The target is a bacterial fluoroacetyl-CoA thioesterase.

Target sequence: MVDFARYIPPDASAETQRRVSKAMSVNPPRRPGGEVLSTPALVLVMERTCVRACQRYLPPGFTTVGYHLDVRHLAPLRMGEVVRVRARLEALEGNKLTFQVEAFGPNGQKIGEGIHRRAIIPIKG

Starting antibody Fv, numbered sequentially along each chain: VH: QVQLVESGPGRVKPSQTLSLTCTVSGDSVSRSTAFWNWIRQPAGKELEWIGRIFHGDITNYNPSLKSRVTISVDRSKNEFSLTLNSVTAADTAVYFCGRVQNENVLDYWGQGTLVTVSS VL: AIQMTQSPSTLSASVGDRVTITCRASQDIDEMLAWYQQKPGKAPKLLIYDASILASGVPTRFSGSGSGTEFTLTISSLQPDDFASYYCQQDFRYITFGRGTKVEIK

Co-folded model of the target and the binder:
């Protein structure tokens, strides 16, 4: 068994920023200017931020797959605004990674938060 | 502020060993979340990643250079070094050191140092 | 290794032109792509990271887009300071650069 703790630091983290595009948006009122960041798009950015936090440390021949999300979408964010997402490694147990994730909008408003878990697997597995 | 400075001989004879050092200020070469990289660029040609070191001892090398490359850290001097064995004229290039951190990009580069391989 | 195919290799343009440079990854790299500007005799300078986020101090005429395997750098109105070489770089798995695009005065 590869000792993944040798590669992935206990303080592994990442931060990403995304401008909310039309593709990332929903418009429940169905009117001009009603586009806001969708929950699935927020969750996708959160997941990708967790990948970013660990991918570059992995030994050759390994990747990760996500298997758990527990996320709260706390506030809307308009199309054209920037979501800032932070992921922090909370635990590495065997081949399992647990991340704390937070998302912020303008002026530090919290947009969402949660937990994401990933398993380290062989690329040919 | 973070600064990286390459140093080493400007000229190396063919078949000899090229050795370069990158001196780091404003950060630690031992910091667990940073990657310390060497990149080179022959005159008028493309950037080529040579390799990196992190955690003070874990290395990854460009497969095309792997058999000839060693990257190491000197914690006491806060430096990391490149050794490239058996050089030829094809190894003539400007050599840069660089840091990768939170944005997964080379956010700080040294100024570059030209190494010429000639008799 | 992840190969980065950058096009065009050379581009002639005039001040005020809209310039578009593309970069294709040999596999899905999510949005883990950076763009650098390099002037002769200088180290590269980071322009864009995460495919679309401007680095600090970079003028807003620069923009990036794309995800997965296809990425674009756009300069909306070319300025004299923008005649330089541009490189894409993936950091999904190690580091691979595109071959560069030289933007020249027409």

Every structure and binding effect described here is a computational prediction, not a measurement.

## Design 1: light-chain I53D

Light-chain I53D makes predicted binding essentially no different. The isoleucine, in CDR-L2, rests against Q17 on a target strand, which the aspartate hardly reaches. Other contacts shift, and a new salt bridge from light-chain E31 to target R52 may offset the lost packing. The starting sequence remains the working design.

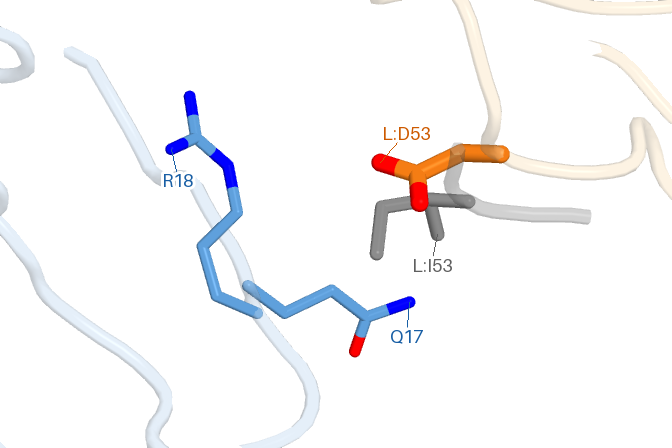
Light-chain I53D, with the old side chain in gray, the new one in orange and target Q17 and R18 in blue. Here and below, any dashes link polar atoms that lie close in one sampled model; the text goes by what most predictions agree on, which may be fewer bonds.

## Design 2: light-chain M32E

In the light-chain M32E variant, predicted binding is far stronger than in the working design. The CDR-L1 methionine lies against R52 on a target helix; glutamate preserves that packing and adds a salt bridge. Several backbone hydrogen bonds change elsewhere, but giving the arginine a complementary polar partner is the likeliest source of the gain. This variant becomes the working design.

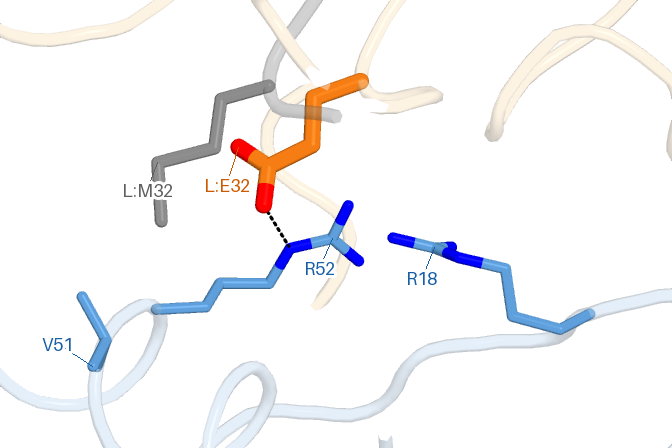
Light-chain M32E beside target R18, V51 and R52.

## Design 3: light-chain E32T and F92N

If light-chain E32T and F92N were made together, binding would probably be almost untouched. Threonine replaces the salt bridge and packing at target R52 with a hydrogen bond. In CDR-L3, asparagine gives up the phenylalanine's contact with target Q55 and only grazes R56. A neutral polar partner may therefore suffice for R52, although the two substitutions could mask each other. Neither is kept.

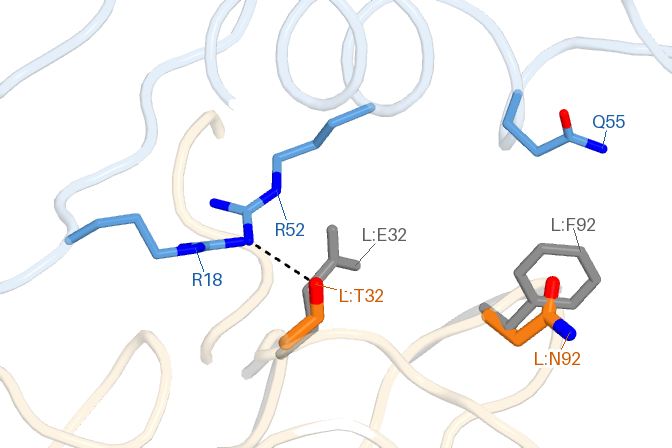
Light-chain E32T and F92N with target R18, R52 and Q55.

## Design 4: light-chain E31R

Light-chain E31R is predicted to render the antibody less potent at binding the target. The CDR-L1 glutamate forms a salt bridge with R18 on a target strand. Arginine still touches R18 but sets one positive charge beside another, so attraction presumably gives way to repulsion. The working design retains E31.

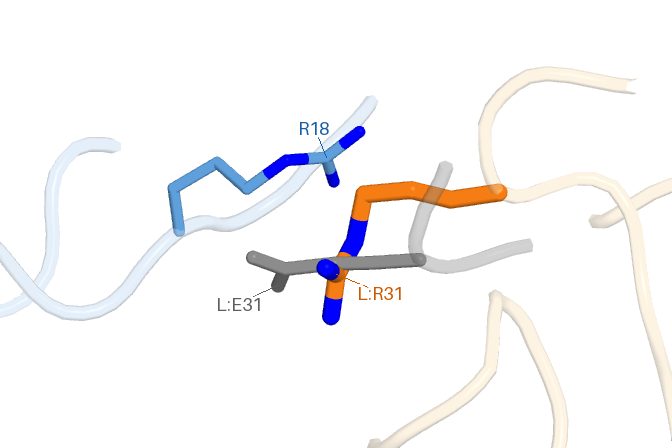
Light-chain E31R beside target R18.

## Design 5: heavy-chain H55Y

Heavy-chain H55Y yields a binder expected to grip the target more firmly than the working design. The CDR-H2 histidine contacts only target P9, whereas tyrosine reaches across Y7, I8, P9 and Y57. Its larger ring appears to suit this patch of aromatic and aliphatic residues, where a loop meets helical segments. The substitution is carried forward.

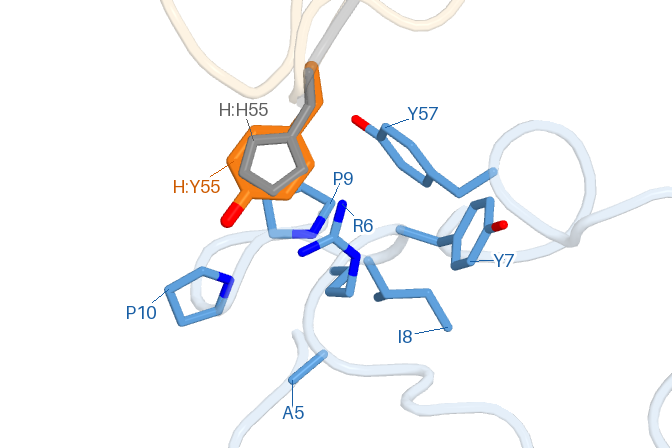
Heavy-chain H55Y among target Y7, I8, P9 and Y57.

## Design 6: heavy-chain T33R

Heavy-chain T33R makes predicted binding far weaker. The CDR-H1 threonine sits against D11 in a target loop, and arginine keeps this contact while adding a salt bridge. However, heavy-chain S32 loses its packing against target P9, and heavy-chain N102 loses its backbone-to-backbone hydrogen bond with target E15. The long side chain may unsettle the surrounding fit by more than a charge pair can repay. T33 stays.

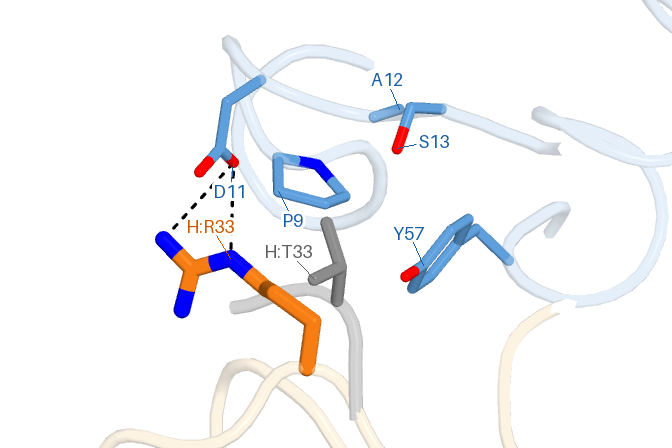
Heavy-chain T33R near target P9, D11, S13 and Y57.

## Design 7: heavy-chain S32L

In the heavy-chain S32L variant, the modelled bond with the target is far weaker than in the working design. This CDR-H1 serine touches target P9, hydrogen-bonds to D11 and makes a backbone hydrogen bond with Y57. Leucine lies along P9, P10 and D11 but makes neither bond, and heavy-chain Y55 loses contact with target Y57. Despite new hydrogen bonds elsewhere, the site seems to need a small polar residue, and S32 is retained.

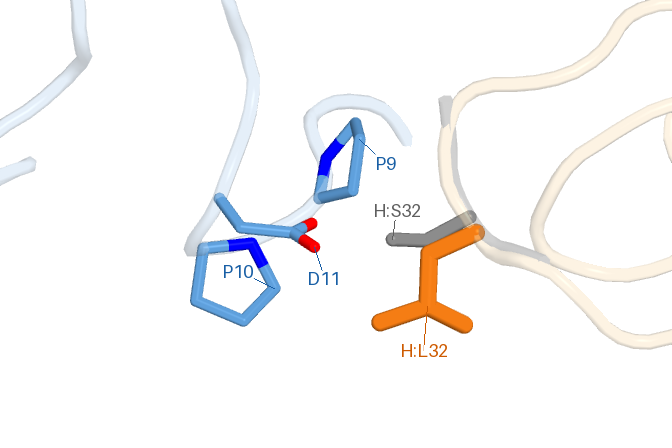
Heavy-chain S32L against target P9, P10 and D11.

## Design 8: heavy-chain F54M and E103K

With heavy-chain F54M and E103K together, binding is predicted to improve. In CDR-H2, methionine rests on target Y57 as phenylalanine does. In CDR-H3, the glutamate sits close to the like-charged target E15, whereas lysine packs against it. Relief of that repulsion is a plausible explanation, but neither substitution is tested alone, so the credit cannot be assigned. Both enter the working design.

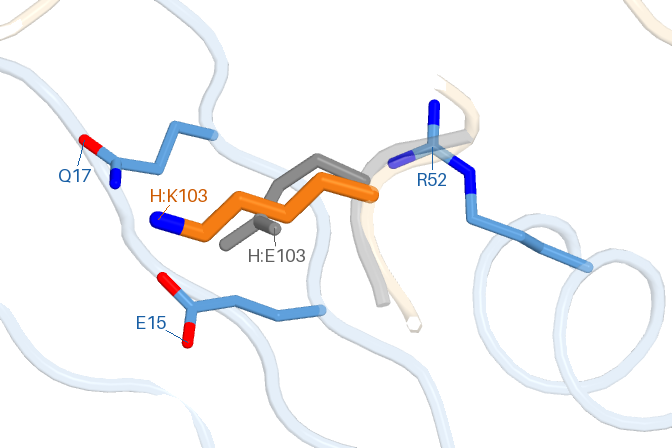
Heavy-chain E103K with target E15, Q17 and R52.

## Design 9: heavy-chain Y55D

Heavy-chain Y55D renders the antibody far less potent in predicted binding. The tyrosine's contacts with target Y7, I8, P9 and Y57 disappear, and aspartate finds no lasting partner. Target R56 also loses its packing with heavy-chain N104 and its salt bridge with light-chain D91. A short, charged side chain seems poorly matched to this largely nonpolar patch. Y55 remains in place.

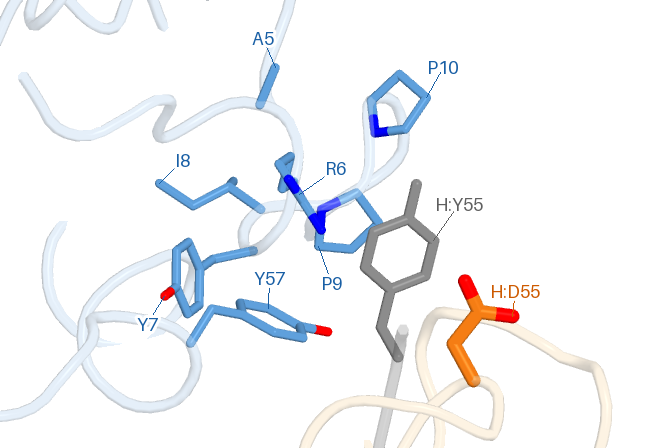
Heavy-chain Y55D with target Y7, I8, P9 and Y57.

## Design 10: light-chain E32Y and I53L

Light-chain E32Y and I53L yield a binder computed to hold the target less firmly than the working design. Tyrosine exchanges the salt bridge to target R52 for packing against that residue and a hydrogen bond to the backbone of R48. Leucine touches only target Q17, whereas isoleucine in the working design also reaches R18 and V82. Either loss could contribute, and neither substitution is adopted.

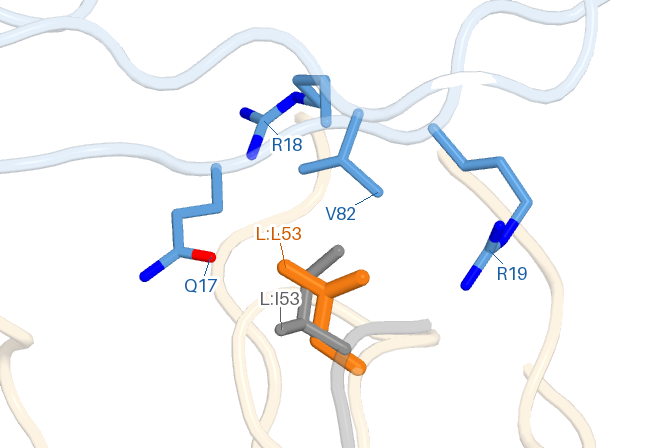
Light-chain I53L near target Q17, R18, R19 and V82.

## Design 11: heavy-chain V100L

Heavy-chain V100L makes no appreciable difference to predicted binding. The CDR-H3 valine scarcely reaches target R56, while the longer leucine settles against it. That arginine is already engaged by several antibody residues, which may explain why further packing adds little. The working design keeps V100.

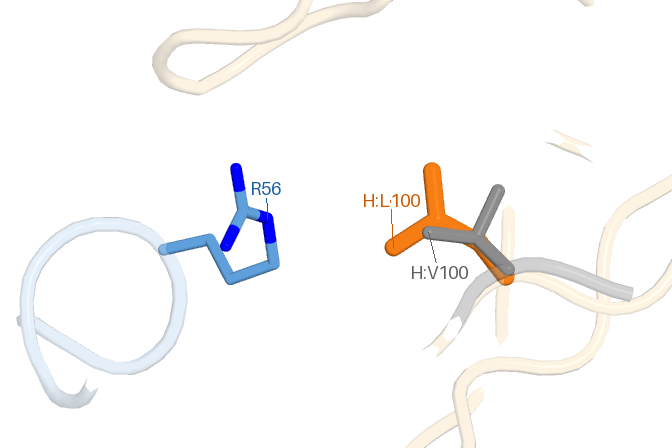
Heavy-chain V100L beside target R56.

## Design 12: light-chain I53L

In the variant with light-chain I53L alone, predicted binding is weaker than in the working design. Leucine again keeps target Q17 but loses R18 and V82, and light-chain Y49 no longer packs against Q17. This substitution could thus account for the decline in design 10, leaving the effect of E32Y unresolved.

Isoleucine's branching near the backbone may fit these strands better. Aspartate is tolerated in design 1, but there the isoleucine contacts only Q17 and perhaps has less to lose. I53 is retained.

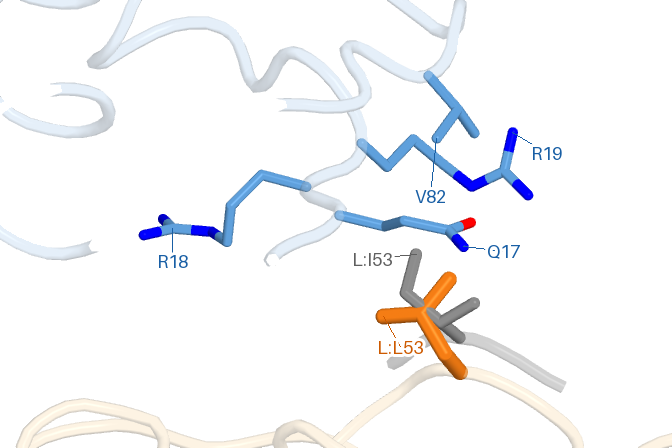
Light-chain I53L alongside target Q17, R18, R19 and V82.

## Design 13: heavy-chain N60T

If heavy-chain N60T were made, binding would be expected to stay about the same. The CDR-H2 asparagine only brushes target R56, and threonine makes no persistent contact, so the position appears peripheral. Light-chain R93 gains a contact with target P60, without evident benefit. The substitution is not carried forward.

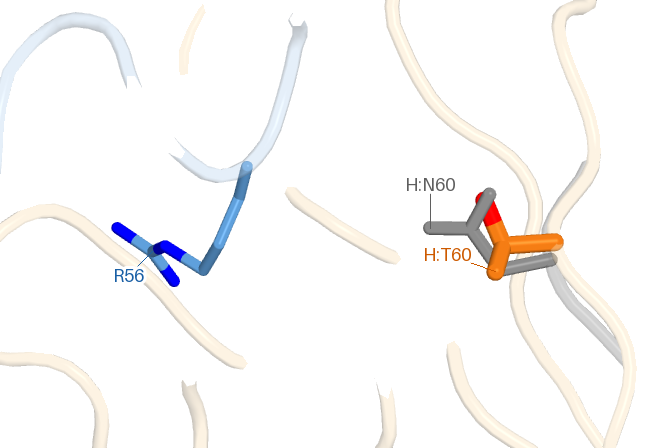
Heavy-chain N60T near target R56.

## Design 14: heavy-chain F35Y

Heavy-chain F35Y is predicted to render the antibody a weaker binder. Both rings pack against target R56 and Y57 from CDR-H1, and tyrosine adds a hydrogen bond to Y57. Other contacts form as well, while heavy-chain N104 loses its packing against R56. The contacts do not clearly explain the result, though burying a hydroxyl may cost more than its hydrogen bond returns. F35 stays.

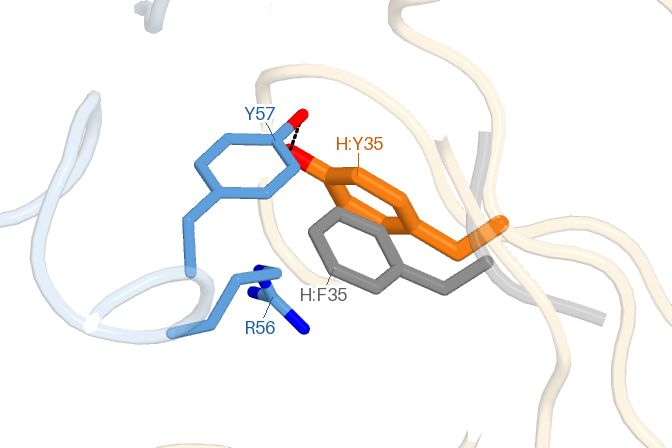
Heavy-chain F35Y against target R56 and Y57.

## The final design and what the target favors

The best design overall is design 8, which carries light-chain M32E and heavy-chain F54M, H55Y and E103K. Its predicted binding is far stronger than that of the starting antibody, and its interface is modelled with confidence.

Final sequence: VH: QVQLVESGPGRVKPSQTLSLTCTVSGDSVSRSTAFWNWIRQPAGKELEWIGRIMYGDITNYNPSLKSRVTISVDRSKNEFSLTLNSVTAADTAVYFCGRVQNKNVLDYWGQGTLVTVSS VL: AIQMTQSPSTLSASVGDRVTITCRASQDIDEELAWYQQKPGKAPKLLIYDASILASGVPTRFSGSGSGTEFTLTISSLQPDDFASYYCQQDFRYITFGRGTKVEIK

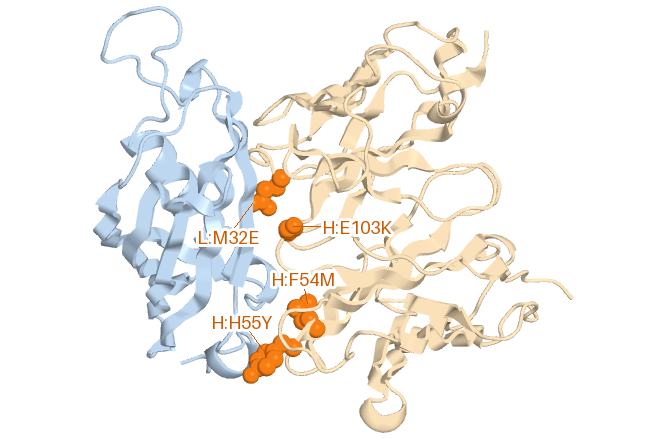
The whole final complex, with the target in pale blue, the binder in pale orange and the side chains that differ from the start as orange spheres.

The predictions favor an acidic light-chain surface facing the target's arginines: D30 pairs with target R48, E31 with R18, E32 and D50 with R52, and D91 with R56. Light-chain position 32 does much better with glutamate than with methionine, although a neutral hydrogen-bonding residue may also serve. Beside these charges, light-chain position 53 prefers isoleucine to leucine against the target's strands.

On the heavy chain, they favor a large aromatic residue at 55 to cover target Y7, I8, P9 and Y57, small polar residues at 32 and 33 beside target D11, and phenylalanine at 35 against target R56 and Y57. Methionine at 54 and lysine at 103 are favored as a pair, while the substitutions tried at 100 and 60 offer no gain.

They disfavor a positive charge facing target R18, a short acid at heavy-chain 55, bulky residues at heavy-chain 32 and 33, and an added hydroxyl at heavy-chain 35. A new salt bridge or hydrogen bond appears to help only where the side chain that makes it also fits its surroundings.